The target was an ABM domain-containing protein from Gammaproteobacteria. Its site spanned helices, strands and adjoining loops.

Target sequence: MSTQANKPLTIVATIKAKPEHVEQVKTELLKLTAASQDDQGCIQYDLHQENANSNGFVVYEIWENNECLQQHVQSPHFQNYVQVTDGMVDEFVVTEMTVIS

Starting nanobody (VHH): EVQVVESGGGLVQPGGSLRLSCAASGFTFGGGRRSMAWYRQAPGNQHERVAIILLFGVTLYRDSVKGRFTISRDNAKNTGYLQMNSLKSEDTAVYYCATDTRENTPFSDNPEYWGQGTQVTVSS

The predicted pose of the binder on its target:
Amino acid sequence: MSTQANKPLTIVATIKAKPEHVEQVKTELLKLTAASQDDQGCIQYDLHQENANSNGFVVYEIWENNECLQQHVQSPHFQNYVQVTDGMVDEFVVTEMTVIS
Amino acid sequence: EVQVVESGGGLVQPGGSLRLSCAASGFTFGGGRRSMAWYRQAPGNQHERVAIILLFGVTLYRDSVKGRFTISRDNAKNTGYLQMNSLKSEDTAVYYCATDTRENTPFSDNPEYWGQGTQVTVSS
Repeated sequence: MSTQANKPLTIVATIKAKPEHVEQVKTELLKLTAASQDDQGCIQYDLHQENANSNGFVVYEIWENNECLQQHVQSPHFQNYVQVTDGMVDEFVVTEMTVIS
Repeated sequence: EVQVVESGGGLVQPGGSLRLSCAASGFTFGGGRRSMAWYRQAPGNQHERVAIILLFGVTLYRDSVKGRFTISRDNAKNTGYLQMNSLKSEDTAVYYCATDTRENTPFSDNPEYWGQGTQVTVSS
């Protein structure tokens, strides 16, 4: 029996660290990634570094739904990431998407 | 036009409470990509950031106000708030709501838009 399934929420988060803070931001993103993979409703959470620009990072995320994403961003590990990296980042872009294939 | 307007200041005794409001127009806080901060300035001092509410509702506070002040926003009213409890004489200042309406940018150390300020005086 076929029913319309709730589609998961896809997130691409782009982070550009200030040049002088690249290693600290990378360290904090690795810690955030490890903790976030155990969050309720987290299907995928993978940290990438740009091949050409070492200060550029991308997190590719898939969440069961928006509520799970909201719980993630309220988590102690997410809030700690934001607090520690305050002032170290030039860009933080979040693109929310739905699979259409 | 982008505008923020503060209200709710006043005279209060030490230990008292006030709630400040920041009404926004010309943009929305509730786009998931915009932030708002409260600053304060006492005479002869520079502005200092007291509290900030960031993307996804993450909040940060100056150490001197942690546990006493709470920043929040109501997206339906397009209004931010600062609940100030256990007020002390050193909290006396003009309080400003500030925002940077640029999407996908960390909140600036020098926000682009500021309200006119609302005076908070803590005195016996």

All structures and effects on binding were computed, so they are presumably sensible estimates rather than measurements. Numbering is sequential along each chain, not by an antibody scheme. Mutated residues are always the binder's, and their contact partners the target's.

The first candidate combined Leu55Tyr and Leu60Gln in CDR2. Leu55 had rested on target Phe92, and Leu60 on Gln83 and Asp86. When these mutations went in, predicted affinity fell. No reliable pose emerged to explain why, and the starting sequence remained the working design.

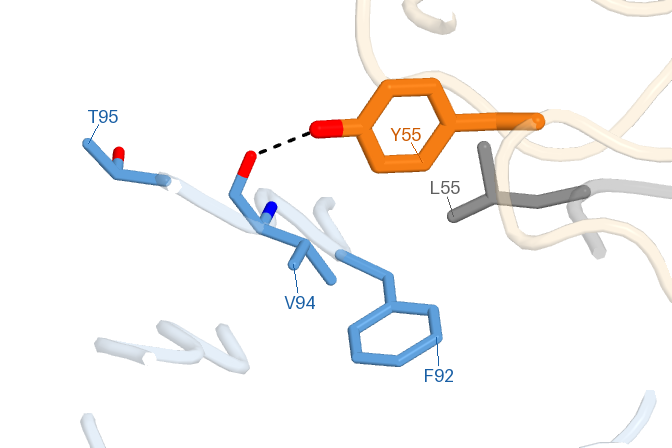
Leu55Tyr near target Phe92, Val94 and Thr95, with the old side chain gray, the new orange and target residues blue. Here and below, any dashes link polar atoms that lie close in one sampled model; the discussion ignores those that don't recur across predictions.

Phe56Tyr came with Thr105Ser in CDR3. Phe56 had packed against target Val73 and Val94, while Thr105 grazed Phe92. With both in place, the target was predicted to be engaged far better, and this became the working design. Tyr56 kept the packing, reached Leu69 and hydrogen-bonded to Glu96; Ser105 still only grazed Phe92. The added hydroxyl plausibly suited this hydrophobic patch's acidic rim, though neither mutation was tested alone.

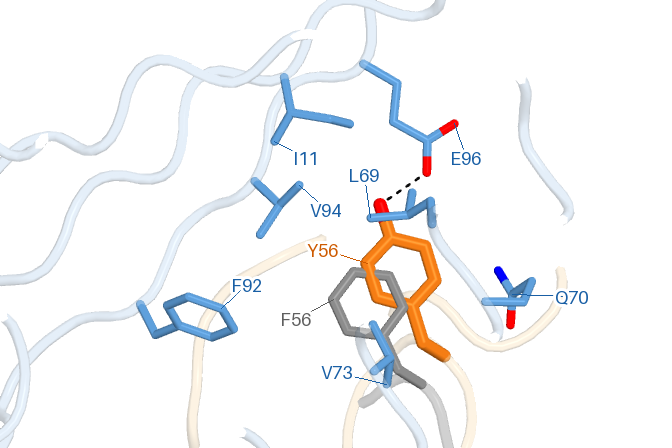
Phe56Tyr among target Leu69, Val73, Val94 and Glu96.

Tyr56Thr and Arg33Ile replaced that tyrosine and a CDR1 arginine, which had salt-bridged target Glu96 and hydrogen-bonded to the Val94 backbone. The pair was a large loss for predicted binding. The pose was uncertain, but threonine was probably too short to fill the ring's place.

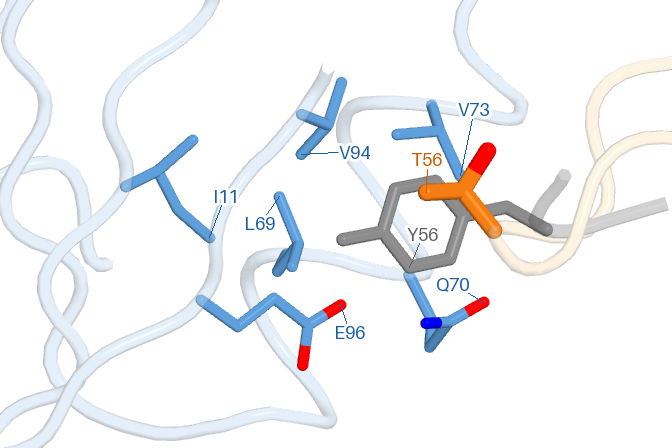
Tyr56Thr near target Leu69, Val73 and Glu96.

Tyr56Arg and Ser105Glu put charges where tyrosine had covered target Leu69, Val73 and Val94 and serine had brushed Phe92. Modelled engagement was sharply reduced, with no dependable pose. Burying charge against nonpolar side chains may have been costly.

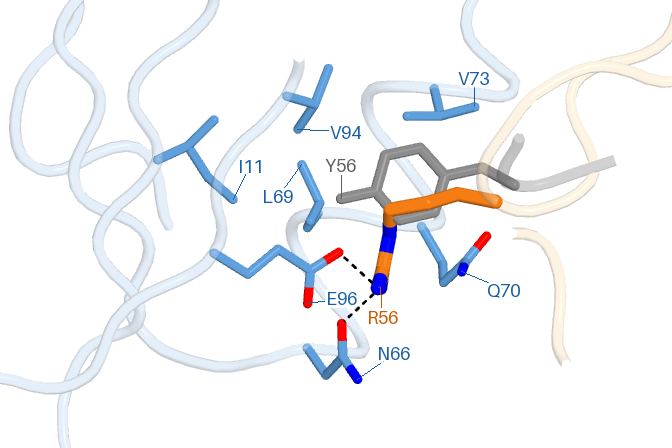
Tyr56Arg near target Leu69, Val73 and Glu96.

Leu55Lys, Ser105Thr and Pro106Thr came together. Leu55 had lain against target Phe92 and Val94, Ser105 beside Phe92, and Pro106 against Glu91. Relative to the working design, predicted affinity decreased. Lys55 hydrogen-bonded to the Val94 backbone, Thr105 skimmed Phe92 and Val93, and Thr106 packed and paired backbones with Phe92. The new bonds perhaps failed to repay the cost of desolvating lysine.

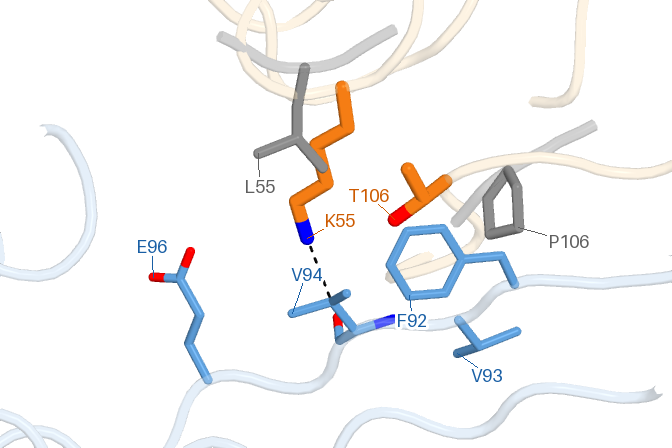
Pro106Thr and Leu55Lys near target Phe92 and Val94, with the old binder laid onto the new pose.

Leu55Ile and Tyr56Ile altered the residues covering target Phe92, Val94, Leu69 and Val73. The computed result for binding was a loss. Ile55 kept leucine's contacts. Ile56 held Val73 and Val94 and bonded through its backbone to Gln70, while binder Val58 reached Val73. Losing tyrosine's contacts with Leu69 and Glu96 likely outweighed these additions.

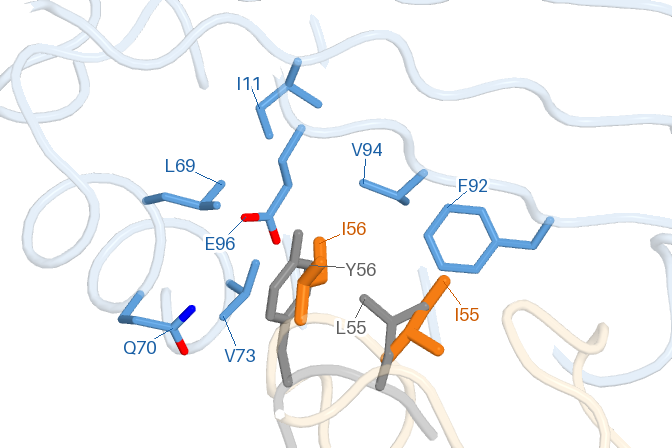
Tyr56Ile and Leu55Ile near target Val73, Phe92 and Val94.

Arg33Met and Leu54Pro changed the arginine bridging to target Glu96 and a leucine in faint contact with Val82. When both were introduced, expected affinity dropped steeply. No trustworthy pose showed whether lost charge or a proline-distorted CDR2 was responsible.

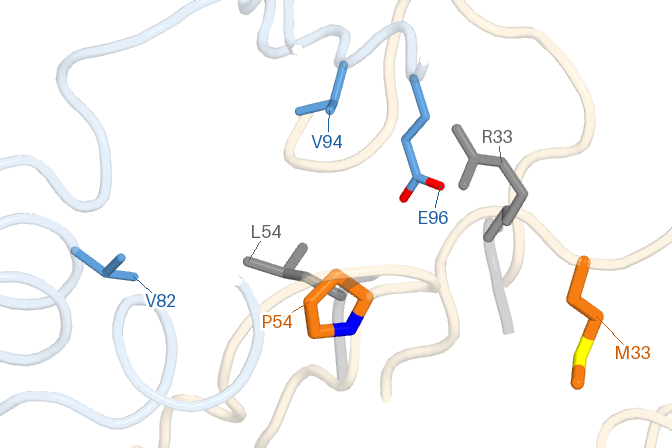
Arg33Met and Leu54Pro laid onto the earlier pose, near target Val82, Val94 and Glu96.

Leu55Tyr returned with Thr59Arg. Leu55 had contacted target Phe92 and Val94, while Thr59 just reached Gln79. With these in place, modelled engagement was far worse and the pose unresolved. Both candidates carrying Tyr55 had lost ground, suggesting crowding, although each had a second mutation.

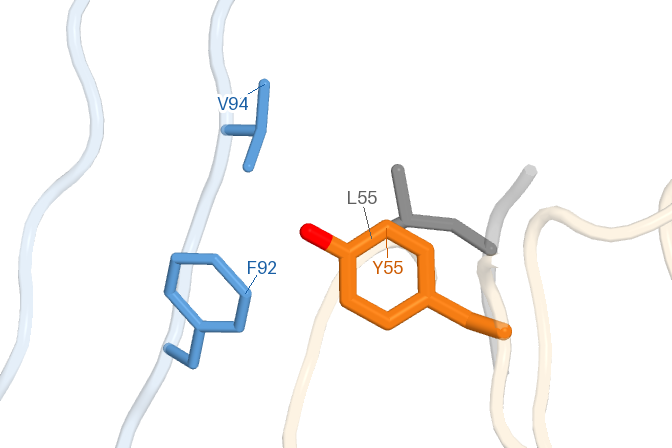
Leu55Tyr beside target Phe92 and Val94.

Arg33Asn, Tyr56Thr and Pro106Val replaced two partners of target Glu96 and the proline against Glu91. They were a major loss for predicted binding. No clear pose formed, but the shorter residues at 33 and 56 probably fell short of Glu96.

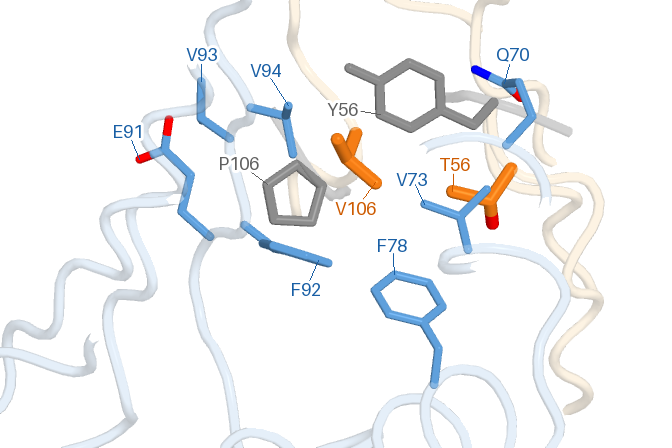
Tyr56Thr and Pro106Val near target Val73, Glu91, Phe92 and Val94.

Leu60Tyr and Ser105Ala changed the leucine lying across target Val82, Gln83 and Asp86 and the serine grazing Phe92. Computed engagement was greatly reduced. The binder could not be placed reliably; a ring may have fitted poorly at position 60.

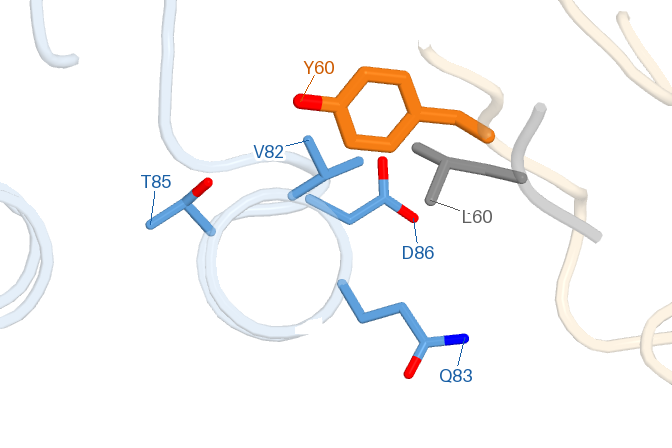
Leu60Tyr beside target Val82, Gln83 and Asp86.

Arg33Gln and Val58Phe followed. Arg33 had bonded to target Val94 and Glu96, and Val58 had sat against Phe78 and Val82. Predicted affinity decreased against the working design. Gln33 only brushed Glu96, while Phe58 kept Val82 but traded Phe78 for Gln79. Either the missing salt bridge or the shifted packing could have been responsible.

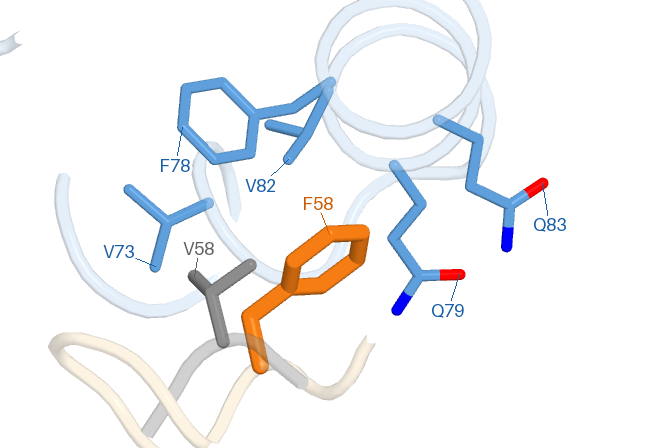
Val58Phe near target Phe78, Gln79 and Val82.

The next candidate carried Arg33Gly, Asn104His and Asp109Tyr. Arg33 and Asp109 had salt-bridged target Glu96 and Lys18 respectively, and Asn104 had touched Val93 and bonded to the Val94 backbone. The modelled result for binding was a heavy loss. The pose was uncertain, though removing two salt bridges plausibly contributed.

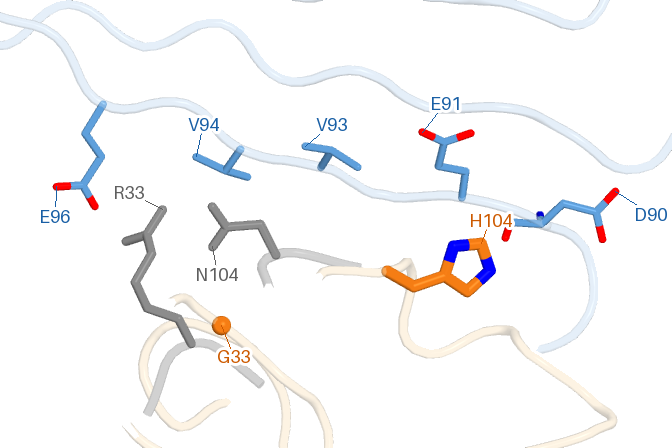
Asn104His and Arg33Gly laid onto the earlier pose, near target Val93, Val94 and Glu96.

Leu55Val, Tyr56Lys and Asp109Trp replaced two residues resting on target Val94 and the partner of Lys18. When they went in, predicted affinity fell sharply, leaving no settled pose. Like arginine, lysine probably suited the nonpolar patch under position 56 poorly.

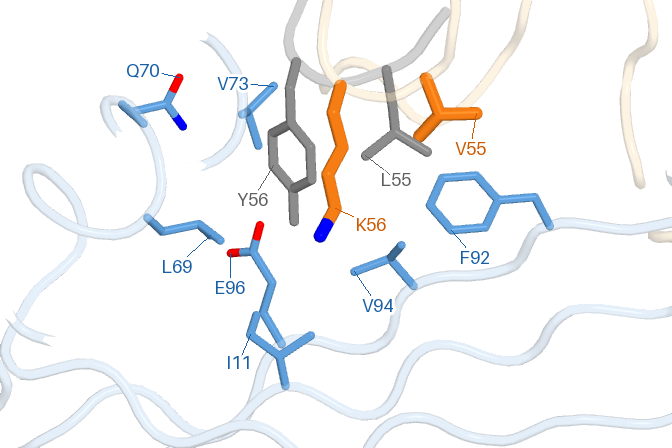
Tyr56Lys and Leu55Val laid onto the earlier pose, near target Val73, Phe92 and Val94.

Leu60Asn and Pro106Leu altered the leucine spanning target Val82, Gln83 and Asp86 and the proline on Glu91. With both in place, expected engagement was far worse. Asn60 retained only Gln83, while Leu106 met Val89 and Phe92 and binder Val58 reached Val73. Lost packing at position 60 seemed the likelier cause.

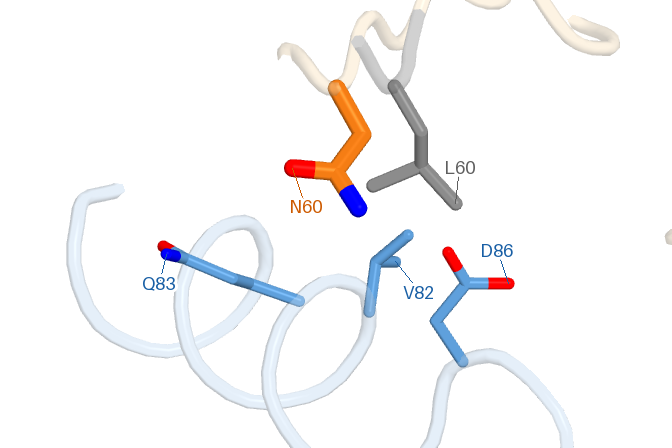
Leu60Asn beside target Val82, Gln83 and Asp86.

Tyr56Ile, Val58Trp and Asp109Gly changed residues whose target partners included Leu69, Phe78 and Lys18, respectively. The trio was a large loss for computed binding. Without a dependable pose, the blame could not be divided.

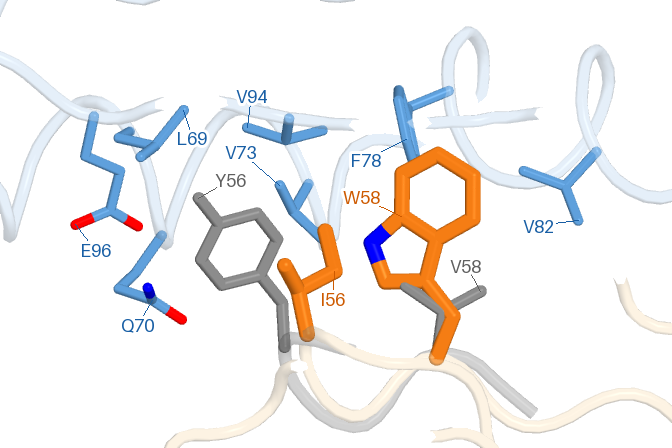
Val58Trp and Tyr56Ile laid onto the earlier pose, near target Val73, Phe78 and Val82.

Tyr56Trp, Ser105Gly and Asp109Ser replaced the tyrosine bonded to target Glu96, the serine near Phe92 and the aspartate paired with Lys18. Predicted engagement was reduced. Trp56 preserved tyrosine's contacts and added Phe78, and Gly105 still grazed Phe92. Ser109 made no lasting contact, pointing to the lost salt bridge as a possible cause.

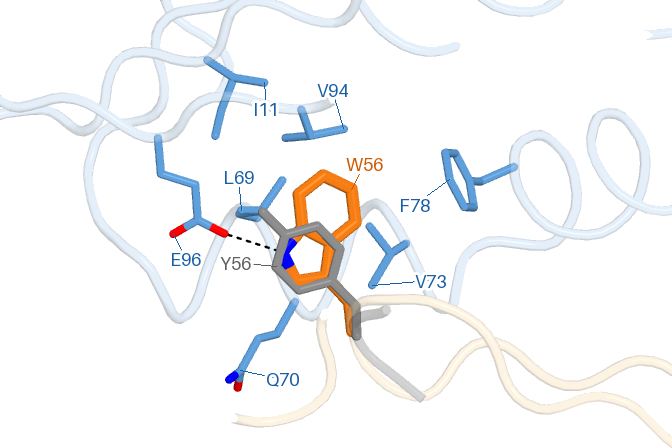
Tyr56Trp among target Leu69, Val73, Phe78 and Glu96.

Arg33Tyr, Leu55Pro and Pro106Phe came next. Arg33 had bonded to target Val94 and Glu96, Leu55 had covered Phe92 and Val94, and Pro106 had touched Glu91. Modelled affinity increased, and this became the working design. Neither Tyr33 nor Pro55 held a consistent contact, but Phe106 nestled against Phe78, Phe92 and Val94 and paired backbones with Phe92. Its ring apparently took over the surface leucine had vacated, so the mutations may have cooperated.

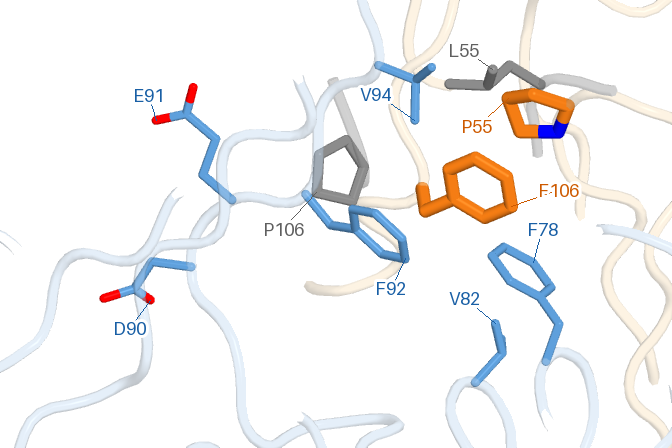
Pro106Phe and Leu55Pro near target Phe78, Phe92 and Val94.

Phe107Tyr and Ser108Phe changed neighbours in CDR3. Phe107 had skimmed target Val89 and Phe92, and Ser108 had no regular partner. The predicted result for binding was a gain, and both joined the working design. Tyr107 packed against Asp86, Val89 and Phe92, hydrogen-bonded to Asp86 and the Gly87 backbone, and paired backbones with Phe92. Phe108 found no stable contact, so the new hydroxyl was the likelier contributor. Binder Tyr33 also settled onto Leu69 and Val94, taking over the Glu96 bond from binder Tyr56.

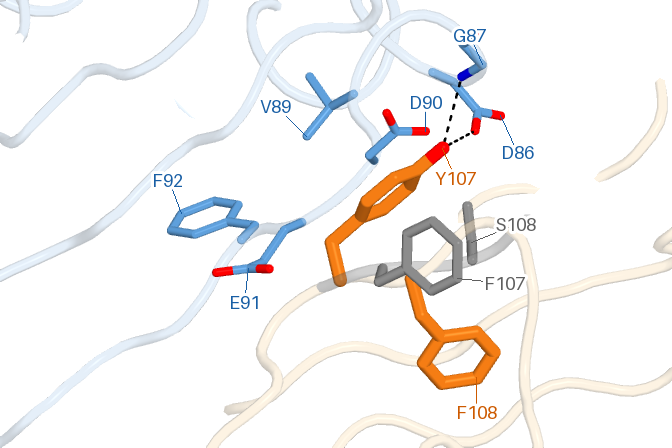
Phe107Tyr and Ser108Phe near target Asp86, Gly87, Val89 and Phe92.

Tyr107His, Leu60Ser and Asn104Trp replaced that new tyrosine, the leucine across target Val82, Gln83 and Asp86, and the asparagine bonded to Val94. When they went in, computed affinity fell steeply. Ser60 bonded to Asp86, Trp104 kept the Val94 backbone pairing and added Phe92 and Glu96, and binder Val58 and Phe108 gained contacts. However, His107 touched only Glu91 and binder Tyr33 lost its hold, which probably outweighed the additions.

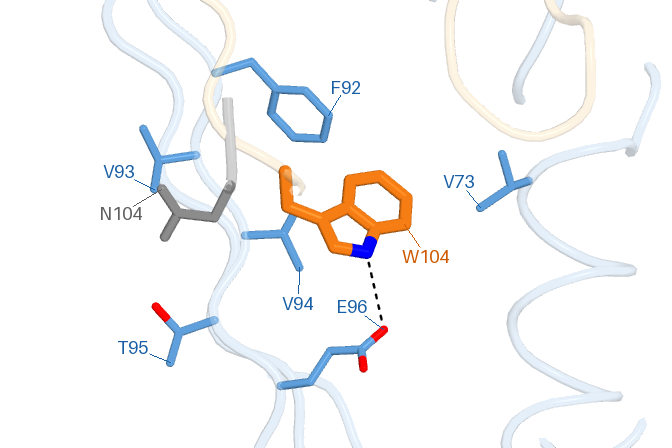
Asn104Trp near target Phe92, Val94 and Glu96.

The best design overall carried Arg33Tyr, Leu55Pro, Phe56Tyr, Thr105Ser, Pro106Phe, Phe107Tyr and Ser108Phe. It was predicted to bind far better than the start, with a confidently modelled interface.

Final sequence: EVQVVESGGGLVQPGGSLRLSCAASGFTFGGGYRSMAWYRQAPGNQHERVAIILPYGVTLYRDSVKGRFTISRDNAKNTGYLQMNSLKSEDTAVYYCATDTRENSFYFDNPEYWGQGTQVTVSS

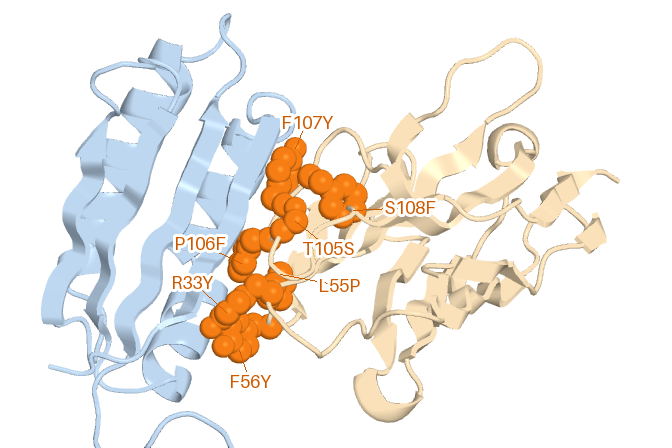
The final complex, with the target pale blue, the binder pale orange and side chains differing from the start as orange spheres.

The predictions favored aromatic rings on this target's hydrophobic surface, with hydroxyls reaching its acidic edges. Binder Phe106 covered target Val73, Phe78, Phe92 and Val94, while Tyr107 bonded to Asp86 and Tyr33 to Glu96. Binder Tyr56 ended against Gln70 and Val73, bonded to Asn66. Binder positions 104, 106 and 107 paired backbones with the target strand, and aliphatic Val58 and Leu60 suited the helical surface. Salt bridges joined binder Arg49, Arg102 and Asp109 to target Asp86, Glu91 and Lys18, respectively. Although mutations were never tested singly, the predictions argued against charged or non-aromatic residues at 56, rings at 55, 58 or 60, polar replacements for Leu60, and giving up the acid at 109.